An arginine on a helix of ArsD, the arsenical resistance operon repressor of Escherichia coli, sits at the centre of the site considered here, with loops from both chains of an antibody Fv gathered around it. All structures and binding effects below are computational predictions, with no experimental measurement behind them.

Target sequence: MKMLTVFDPAMCCSTGVCGSDVDQVLVNFSADVQWLKGRGVQIERYNLAHEPMSFVENEKAKAFLEASGAEGLPLLLLDGETVMAGRYPKRAELARWFGIPLEKVGLASTSCCGGKTSCC

Starting Fv: VH: QITLKESGPTLVKPTQTLTLTCTVSGFSHVPLNDHWIRQPPGKALEWLGVIVPTGYKYYNAAFMSRLTITKDNSKNQVVLTMNNMDPVDTATYYCAREAAGISFMTYWGQGTLVTVSS VL: DIQMTQSPSSLSASVGDRVTITCKASQDVEDFLAWYQQKPGKAPKLLIYDATSRFTGVPDRFSGSGYGTDFTFTISSLQPEDIATYFCQQSYDSRWTFGQGTKLEIK

Computed backbone of the complex, before any changes:
């Protein structure tokens, strides 16, 4: 199973709920992360405010910060390779990276990955 | 700037296998979804398939039995293989790549004509 | 599979007219909907993504609206250079399905 690593910008928490302020994008992404974890996907998140050493110890994250600054975050790595920067993926984008069918689509596709029948 | 170029043009006989190579060049550090699309003369666009950064592939159901997409990241090449070609498969074939943050094809090759004829 | 149905299949309008093209998905695709312009002999060009967002460099006379299954593409004031075929496309189910296209001509 591939691993998703998320380098979040500095924030008080990763859930998107900090006191009375709600960041709906972060709330949605946090829910999507839990949805993926429930399906066996390995996901790690690092918050620049709370885990700055994780950014320094990852060569991709370190180079990204040197080149783009913290304003370029979030940075997402899939098995150590950059797959997105500057915004969070939507659930459908996450699902296709991991070969996971979307629950919201009412019709299951019998043809999908690899050009073979009965996959996805 | 990212540019894409399909190999060809190609003449293929019926029942033979088509192989097209898309060479991606330009300045990009982010692996993105790569697609193949075709357009028969005078007809609508037909999406064929995609390879995502993880290596998963999704194909149009009508073609999935004879279609394979592979990618060589070291050569920045995306390869379409389509078995058992028929004259109805005559079309312009395009490779395309998504832009970061957009789940739709932003960068397109110029297209390559594939003619299937005896 | 999700089918995308465009209406009309062709239309003629005068320069300055407001042009409307619709696209209907057979299933809910949320805002995973794009509109493309294709001129003869050329590759398609992305105009609208996420149902309503104009791609970089696209004039503001082009707009999109809708969510779910019913989508509308509008040219607010038709220009001569807008002669083309227009396609909608969904990407929700990891099958980037195109509509059949709408051929736009100037009277």
């Amino acid at each position: 199973m591939k691993m998703l690593t998320v380098f979040d910008p500095a924030m008080c928490c990763s859930t998107g709920v900090c006191g009375s302020d709600v960041d709906q994008v972060l709330v949605n992404f946090s829910a999507d992360v839990q949805w993926l974890k429930g399906r066996g996907v390995q996901i790690e998140r690092y918050n620049l405010a709370h885990e700055p050493m994780s950014f320094v110890e990852n060569e991709k994250a370190k180079a990204f910060l040197e080149a783009s600054g913290a304003e370029g975050l979030p940075l997402l790595l899939l098995d150590g390779e950059t797959v997105m920067a500057g915004r969070y993926p939507k659930r459908a984008e996450l699902a296709r990276w991991f070969g996971i069918p979307l629950e919201k689509v009412g019709l299951a596709s019998t043809s999908c990955c690899g050009g073979k029948t009965s996959c996805c | 700037q990212i540019t894409l170029k399909e190999s060809g043009p190609t003449l293929v006989k019926p029942t033979q296998t088509l192989t097209l190579t898309c060479t991606v060049s330009g300045f990009s550090h982010v692996p993105l979804n790569d697609h193949w699309i075709r357009q028969p003369p005078g007809k609508a666009l037909e999406w064929l398939g995609v390879i995502v950064p993880t290596g998963y592939k999704y194909y149009n159901a009508a073609f999935m039995s004879r279609l394979t997409i592979t990618k060589d990241n070291s050569k920045n090449q995306v390869v379409l293989t389509m078995n058992n070609m028929d004259p109805v498969d005559t079309a312009t074939y395009y490779c395309a790549r998504e832009a970061a943050g957009i789940s739709f094809m932003t960068y397109w090759g110029q297209g390559t004509l594939v003619t299937v004829s005896s | 599979d999700i089918q995308m149905t465009q209406s009309p299949s062709s239309l003629s309008a005068s320069v300055g007219d407001r042009v409307t093209i619709t696209c209907k998905a057979s299933q809910d695709v949320e805002d995973f909907l794009a509109w493309y312009q294709q001129k003869p002999g050329k590759a398609p060009k992305l105009l609208i993504y996420d149902a309503t967002s104009r791609f970089t460099g696209v004039p503001d006379r082009f707009s999109g609206s809708g969510y779910g299954t019913d989508f509308t593409f509008t040219i607010s004031s038709l220009q001569p250079e807008d002669i083309a075929t227009y396609f909608c496309q969904q990407s929700y189910d990891s099958r980037w399905t195109f509509g059949q296209g709408t051929k736009l001509e100037i009277k």

Numbering runs sequentially along each chain, not by an antibody scheme. Binder residues are marked heavy or light, and unmarked residues belong to the target. The arginine is R96, and nearby lie W97, a strand running from E81 to A85, and the loop lysines K90 and K104. Each mutant is compared with the reference, the best design so far, which is initially the starting Fv.

Q: What do heavy V30M, heavy K57N, light E30M and light F32V do together? Heavy V30 grazes the strand, light F32 rests on K90 and A92, and the others make no steady contact.

A: The mutant ranks worse and has no reliable pose. Losing the aromatic ring may be responsible, but the substitutions cannot be separated.

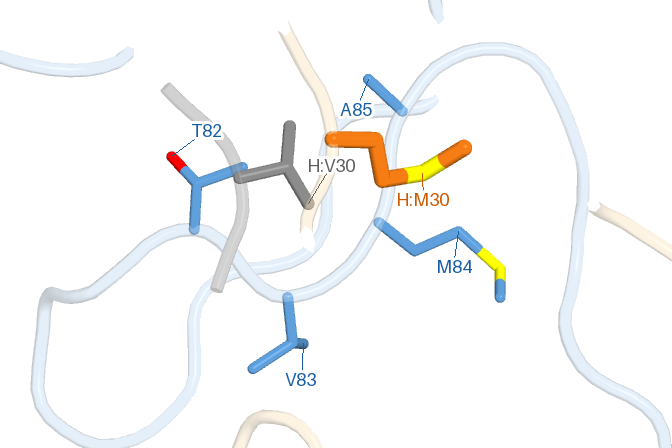
Heavy V30M is shown beside T82, V83 and M84, with the old side chain gray, the new one orange and the target blue. The close-ups each come from a single predicted structure, whose polar contacts are dashed; the description keeps to bonds found in a majority of the models.

Q: How about heavy P31R, heavy Y56R, heavy K57T and light R95E? Heavy P31 touches T82 and V83, heavy Y56 covers W97 to G99, and the others lack steady partners.

A: This combination is predicted to bind far more weakly, and its placement is uncertain. Putting charged arginines against largely nonpolar patches is one plausible cost.

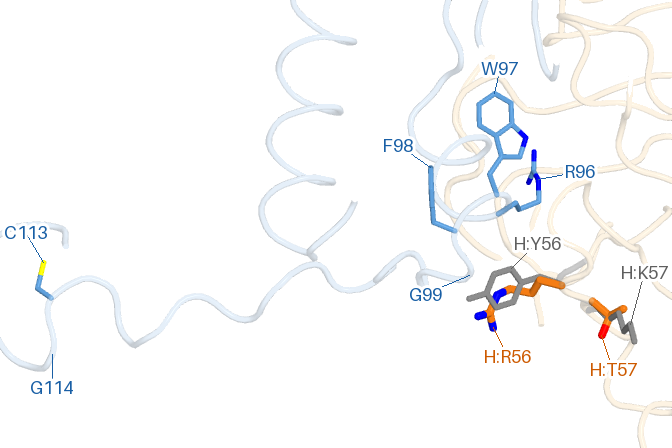
Heavy Y56R and heavy K57T appear with R96, W97, F98 and G99.

Q: What if heavy Y59H joins heavy G101L? The tyrosine has no stable contact, while the CDR-H3 glycine hydrogen-bonds to R87 through its backbone.

A: The pair is strongly disfavored by the calculation, and no dependable pose emerges. Glycine may let the loop bend in a way leucine resists, though the histidine could also matter.

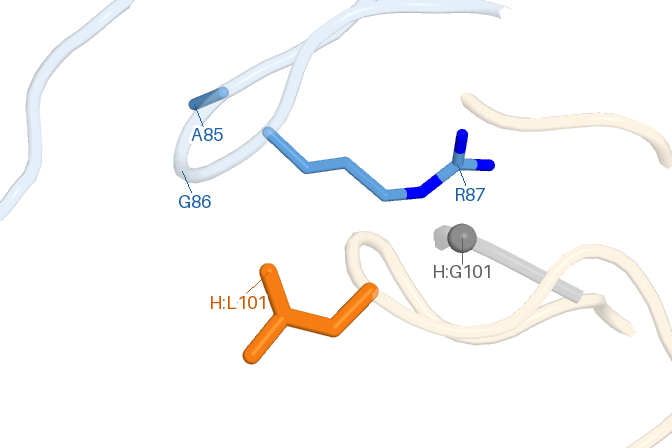
Heavy G101L is drawn with A85, G86 and R87.

Q: Heavy N33, in CDR-H1, only brushes R96. What does a negative charge do here, as heavy N33D?

A: It is predicted to be neutral and is not kept. The pose shifts, trading nearby contacts, and the aspartate merely skims R96 and W97 without forming a salt bridge.

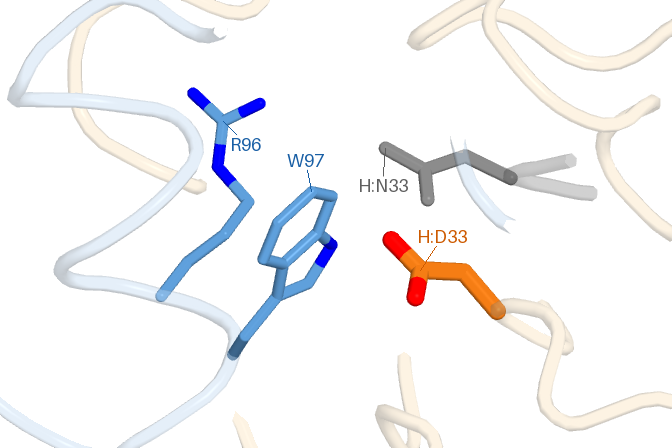
Heavy N33D is shown near R96 and W97.

Q: Light S94, in CDR-L3, lies against R96 and hydrogen-bonds to it. How does the longer side chain of light S94Q fare?

A: It is predicted to destabilize the complex. In a shifted pose, glutamine bonds to the I100 backbone instead, and some heavy-chain packing is lost. Serine's short reach probably suits R96 better.

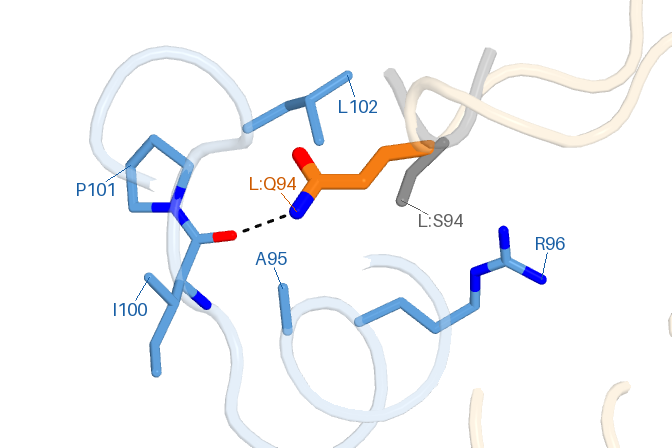
Light S94Q appears among A95, R96, I100 and L102.

Q: Does heavy H29N matter, at a CDR-H1 position with no lasting target contact?

A: The mutant ranks about the same, so the reference stays. Asparagine finds no partner either. As the pose shifts, heavy V52 gains contact with R96 while light D31 loses its salt bridge to K90, among changes that may cancel.

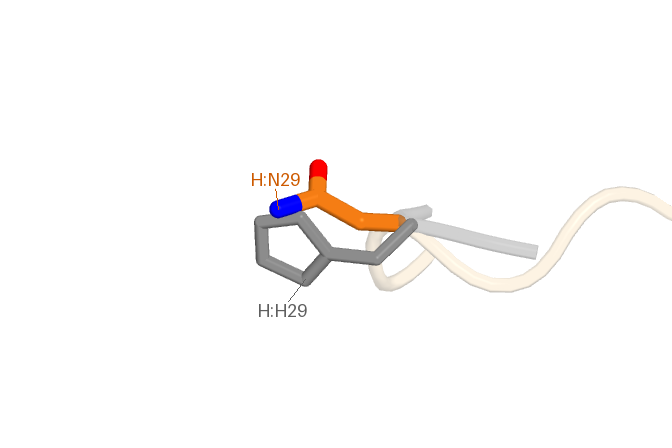
Heavy H29N is shown with no target residue close enough to draw.

Q: What follows from heavy P31R, light F32L, light R95P and light W96V? Heavy P31 meets the strand, light F32 meets K90 and A92, light W96 lies on R96, and light R95 has no regular partner.

A: The mutant ranks far worse and cannot be placed with confidence. Aromatic faces pack well against lysine and arginine, so removing both rings may hurt, but so may the new arginine or proline.

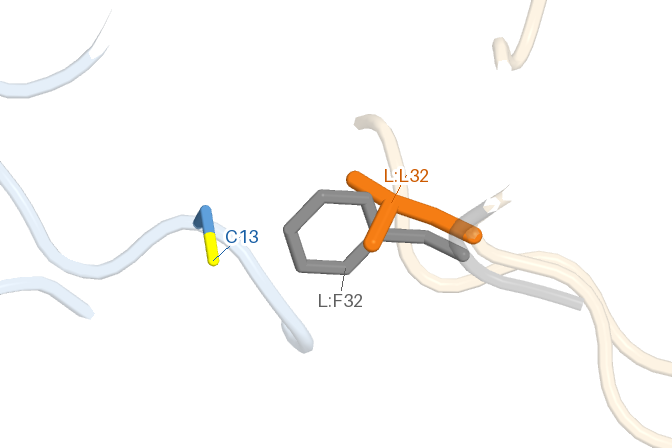
Light F32L is drawn with C13, the old binder overlaid on the new pose.

Q: Heavy T54, in CDR-H2, nestles against K2, L78 and W97 and hydrogen-bonds to the W97 backbone. What does heavy T54W do?

A: It is predicted to be strongly deleterious, leaving no trustworthy pose. Tryptophan probably overfills a snug space, and it lacks threonine's hydroxyl for the backbone bond.

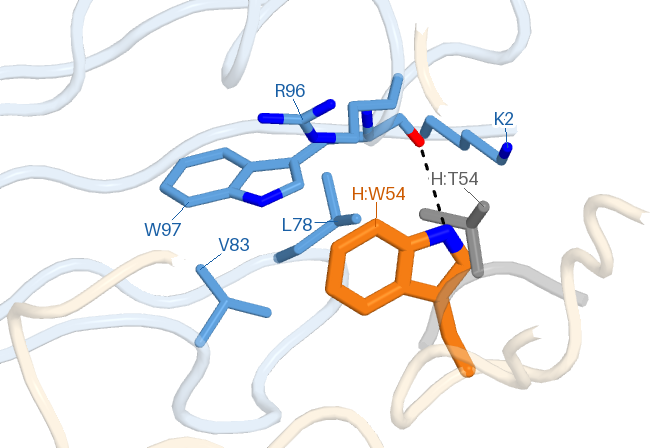
Heavy T54W is shown with K2, L78, V83 and W97.

Q: Suppose heavy K57L, at a position without steady contact, accompanies light S94Q, which replaces the serine bonded to R96. What then?

A: The mutant is predicted to bind more weakly, and its pose is unresolved. This resembles light S94Q alone, with no sign that the leucine compensates.

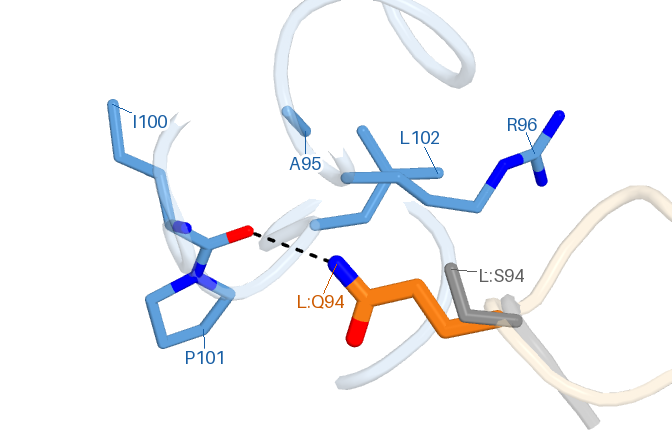
Light S94Q is pictured beside R96, I100 and P101.

Q: Heavy A100, in CDR-H3, has no consistent contact with the target. What comes of heavy A100L?

A: It is predicted to bind far more tightly and becomes the reference. Leucine lies across T82, V83 and M84, although heavy P31 loses touch with T82. The longer nonpolar side chain likely buries strand surface that alanine cannot reach.

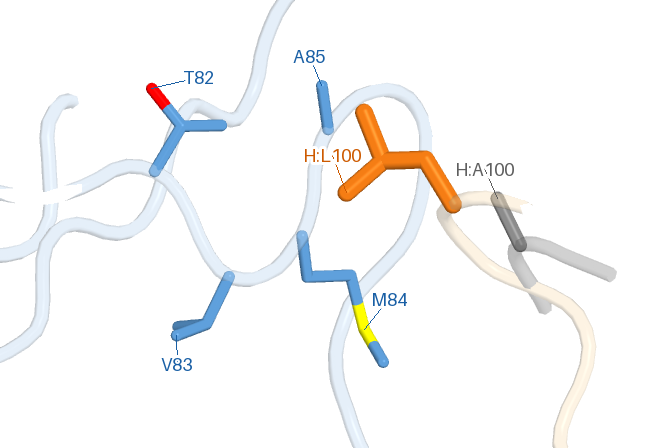
Heavy A100L is shown alongside T82, V83, M84 and A85.

Q: Heavy P53 sits on V83, and light W96 on R96. How do heavy P53V and light W96F perform together?

A: They are predicted to stabilize the complex, and both carry forward. Each keeps its partner, while heavy V52 gains packing on R96 and W97 and heavy Y56 bonds to the F98 backbone. Replacing proline may let CDR-H2 settle closer, but neither substitution is tested alone.

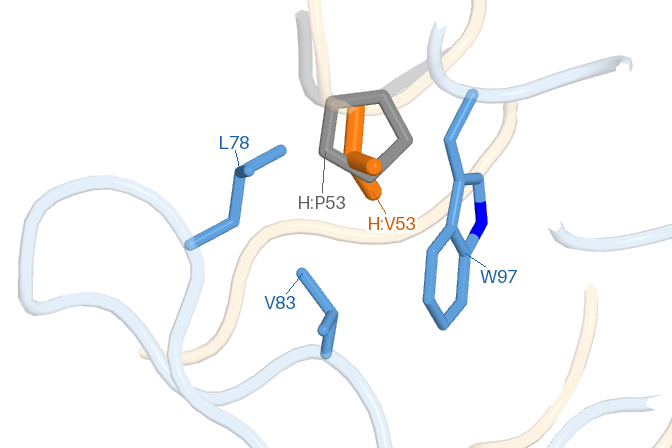
Heavy P53V appears with L78, V83 and W97.

Q: Light D93 makes only glancing contact with R96. What is the effect of light D93S?

A: It is predicted to be neutral, and the reference is unchanged. The serine's backbone bonds to R96 and the light chain gains contacts with K104, but lost heavy-chain packing on K2, E81 and T82 may offset this.

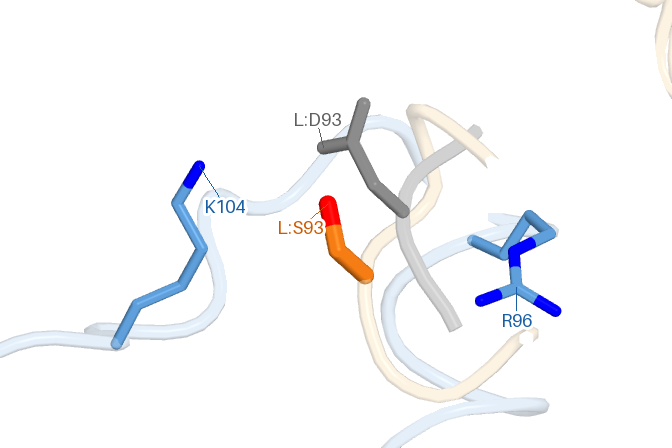
Light D93S is drawn with R96 and K104.

Q: What about heavy V52Y, heavy Y56D, heavy Y58Q and light S94Y? Heavy V52 touches R96 and W97, heavy Y56 spans W97 to G99, and heavy Y58 and light S94 each pack against and hydrogen-bond to R96.

A: The set is strongly disfavored by the calculation, with no convincing pose. Added bulk and lost hydrogen bonds around R96 are likely causes, though no single substitution can be blamed.

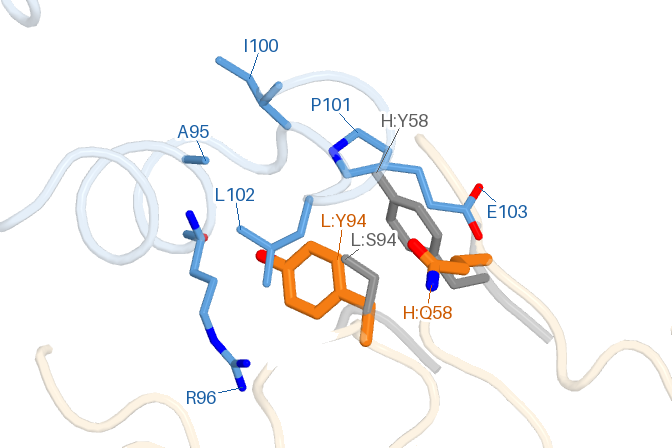
Light S94Y and heavy Y58Q appear with A95, R96 and I100, the old binder overlaid on the new pose.

Q: Where do heavy H29G, heavy P31L, light S91A and light D93S lead? Heavy H29 grazes E81 and heavy P31 rests on it, while light S91 bonds to R96 through its backbone and light D93 brushes that arginine.

A: The mutant ranks better and becomes the reference, with all four substitutions kept. Heavy L31 packs against E81 and V83 and forms a backbone-to-backbone bond with T82. The backbone of heavy G29 bonds to K60, and those of light A91 and light S93 to R96. Since light D93S alone is neutral, a closer fit of CDR-H1 to the strand is an appealing but unproven explanation.

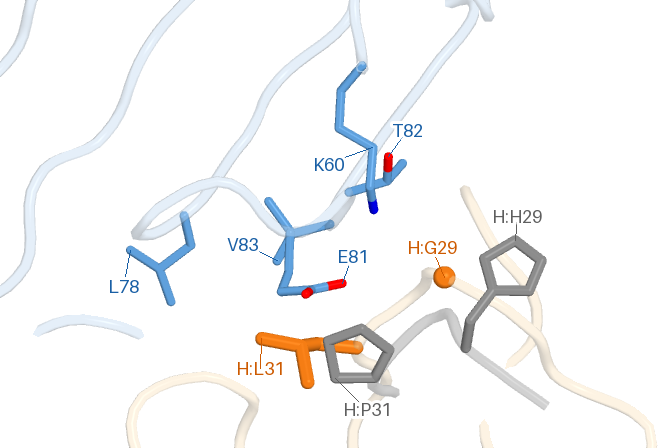
Heavy P31L and heavy H29G are shown with K60, E81, T82 and V83.

Q: Heavy Y56 now lies over F98 and G99. What happens with heavy Y56N?

A: It ranks about the same, and tyrosine stays. Asparagine hydrogen-bonds to the W97 backbone, which, with new contacts elsewhere to K2 and A85, may make up for the ring's packing.

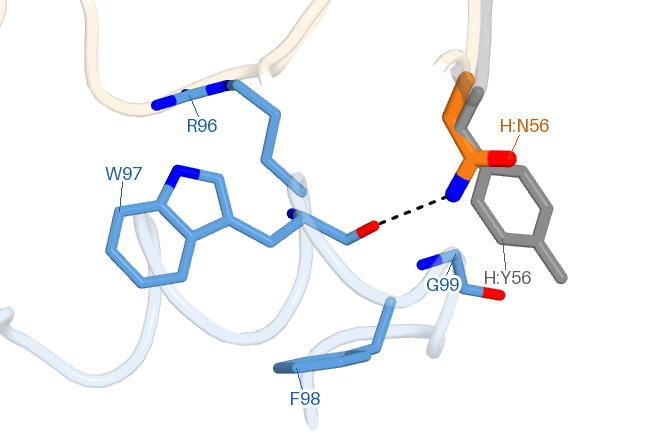
Heavy Y56N is pictured with R96, W97, F98 and G99.

Q: How do heavy V30H, heavy L100V, heavy G101W and light D28Y fare? Heavy V30 touches T82, heavy L100 covers T82 to M84, the heavy G101 backbone bonds to R87, and light D28 forms a salt bridge with K104.

A: The mutant is predicted to bind more weakly. Heavy H30 still touches T82, and heavy W101 keeps the R87 bond while adding contacts with A85 and G86. Heavy V100 meets M84 and A85 but leaves T82 and V83, and light Y28 trades the salt bridge for contacts with V105, G106 and S118. Those losses may outweigh the gains.

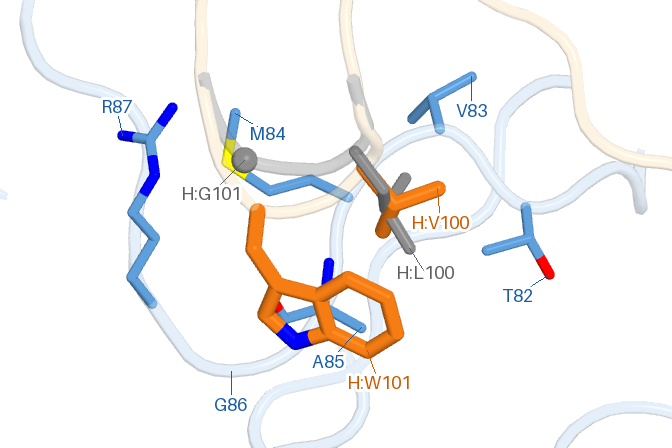
Heavy L100V and heavy G101W are drawn with the stretch from T82 to R87.

The best design overall carries heavy H29G, heavy P31L, heavy P53V, heavy A100L, light S91A, light D93S and light W96F. It ranks far better than the start, and its interface is predicted with confidence.

Final Fv: VH: QITLKESGPTLVKPTQTLTLTCTVSGFSGVLLNDHWIRQPPGKALEWLGVIVVTGYKYYNAAFMSRLTITKDNSKNQVVLTMNNMDPVDTATYYCAREALGISFMTYWGQGTLVTVSS VL: DIQMTQSPSSLSASVGDRVTITCKASQDVEDFLAWYQQKPGKAPKLLIYDATSRFTGVPDRFSGSGYGTDFTFTISSLQPEDIATYFCQQAYSSRFTFGQGTKLEIK

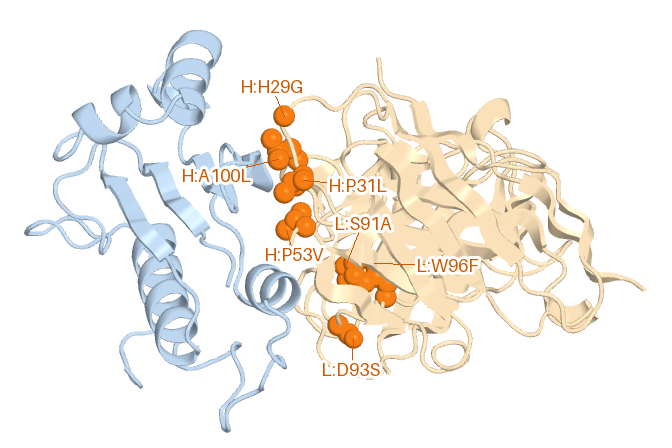
The whole final complex shows the target in pale blue and the binder in pale orange, with side chains that differ from the start as orange spheres.

The predictions favor, most clearly, nonpolar cover for the strand from T82 to M84. Leucine at heavy 100 gives the only large gain traced to a single substitution. Leucine at heavy 31 and valine at heavy 53 add to the packing around V83, though each arrives with other substitutions.

Around R96, the favored designs keep an aromatic ring at light 96, serine at light 94, tyrosine at heavy 58, valine at heavy 52 and backbone hydrogen bonds from CDR-L3. A compact threonine at heavy 54 fits beside W97, whereas heavy 56 accepts either tyrosine or asparagine. Toward the edges, the best design retains glycine at heavy 101, phenylalanine at light 32, and acidic side chains at light 28, 30 and 31 facing K104 and K90.

The calculations argue against a bulky side chain at heavy 54 and a longer one at light 94. More tentatively, because the evidence comes from combinations, they disfavor arginine at heavy 31, charge at heavy 56, large residues at heavy 101 and loss of the ring at light 32.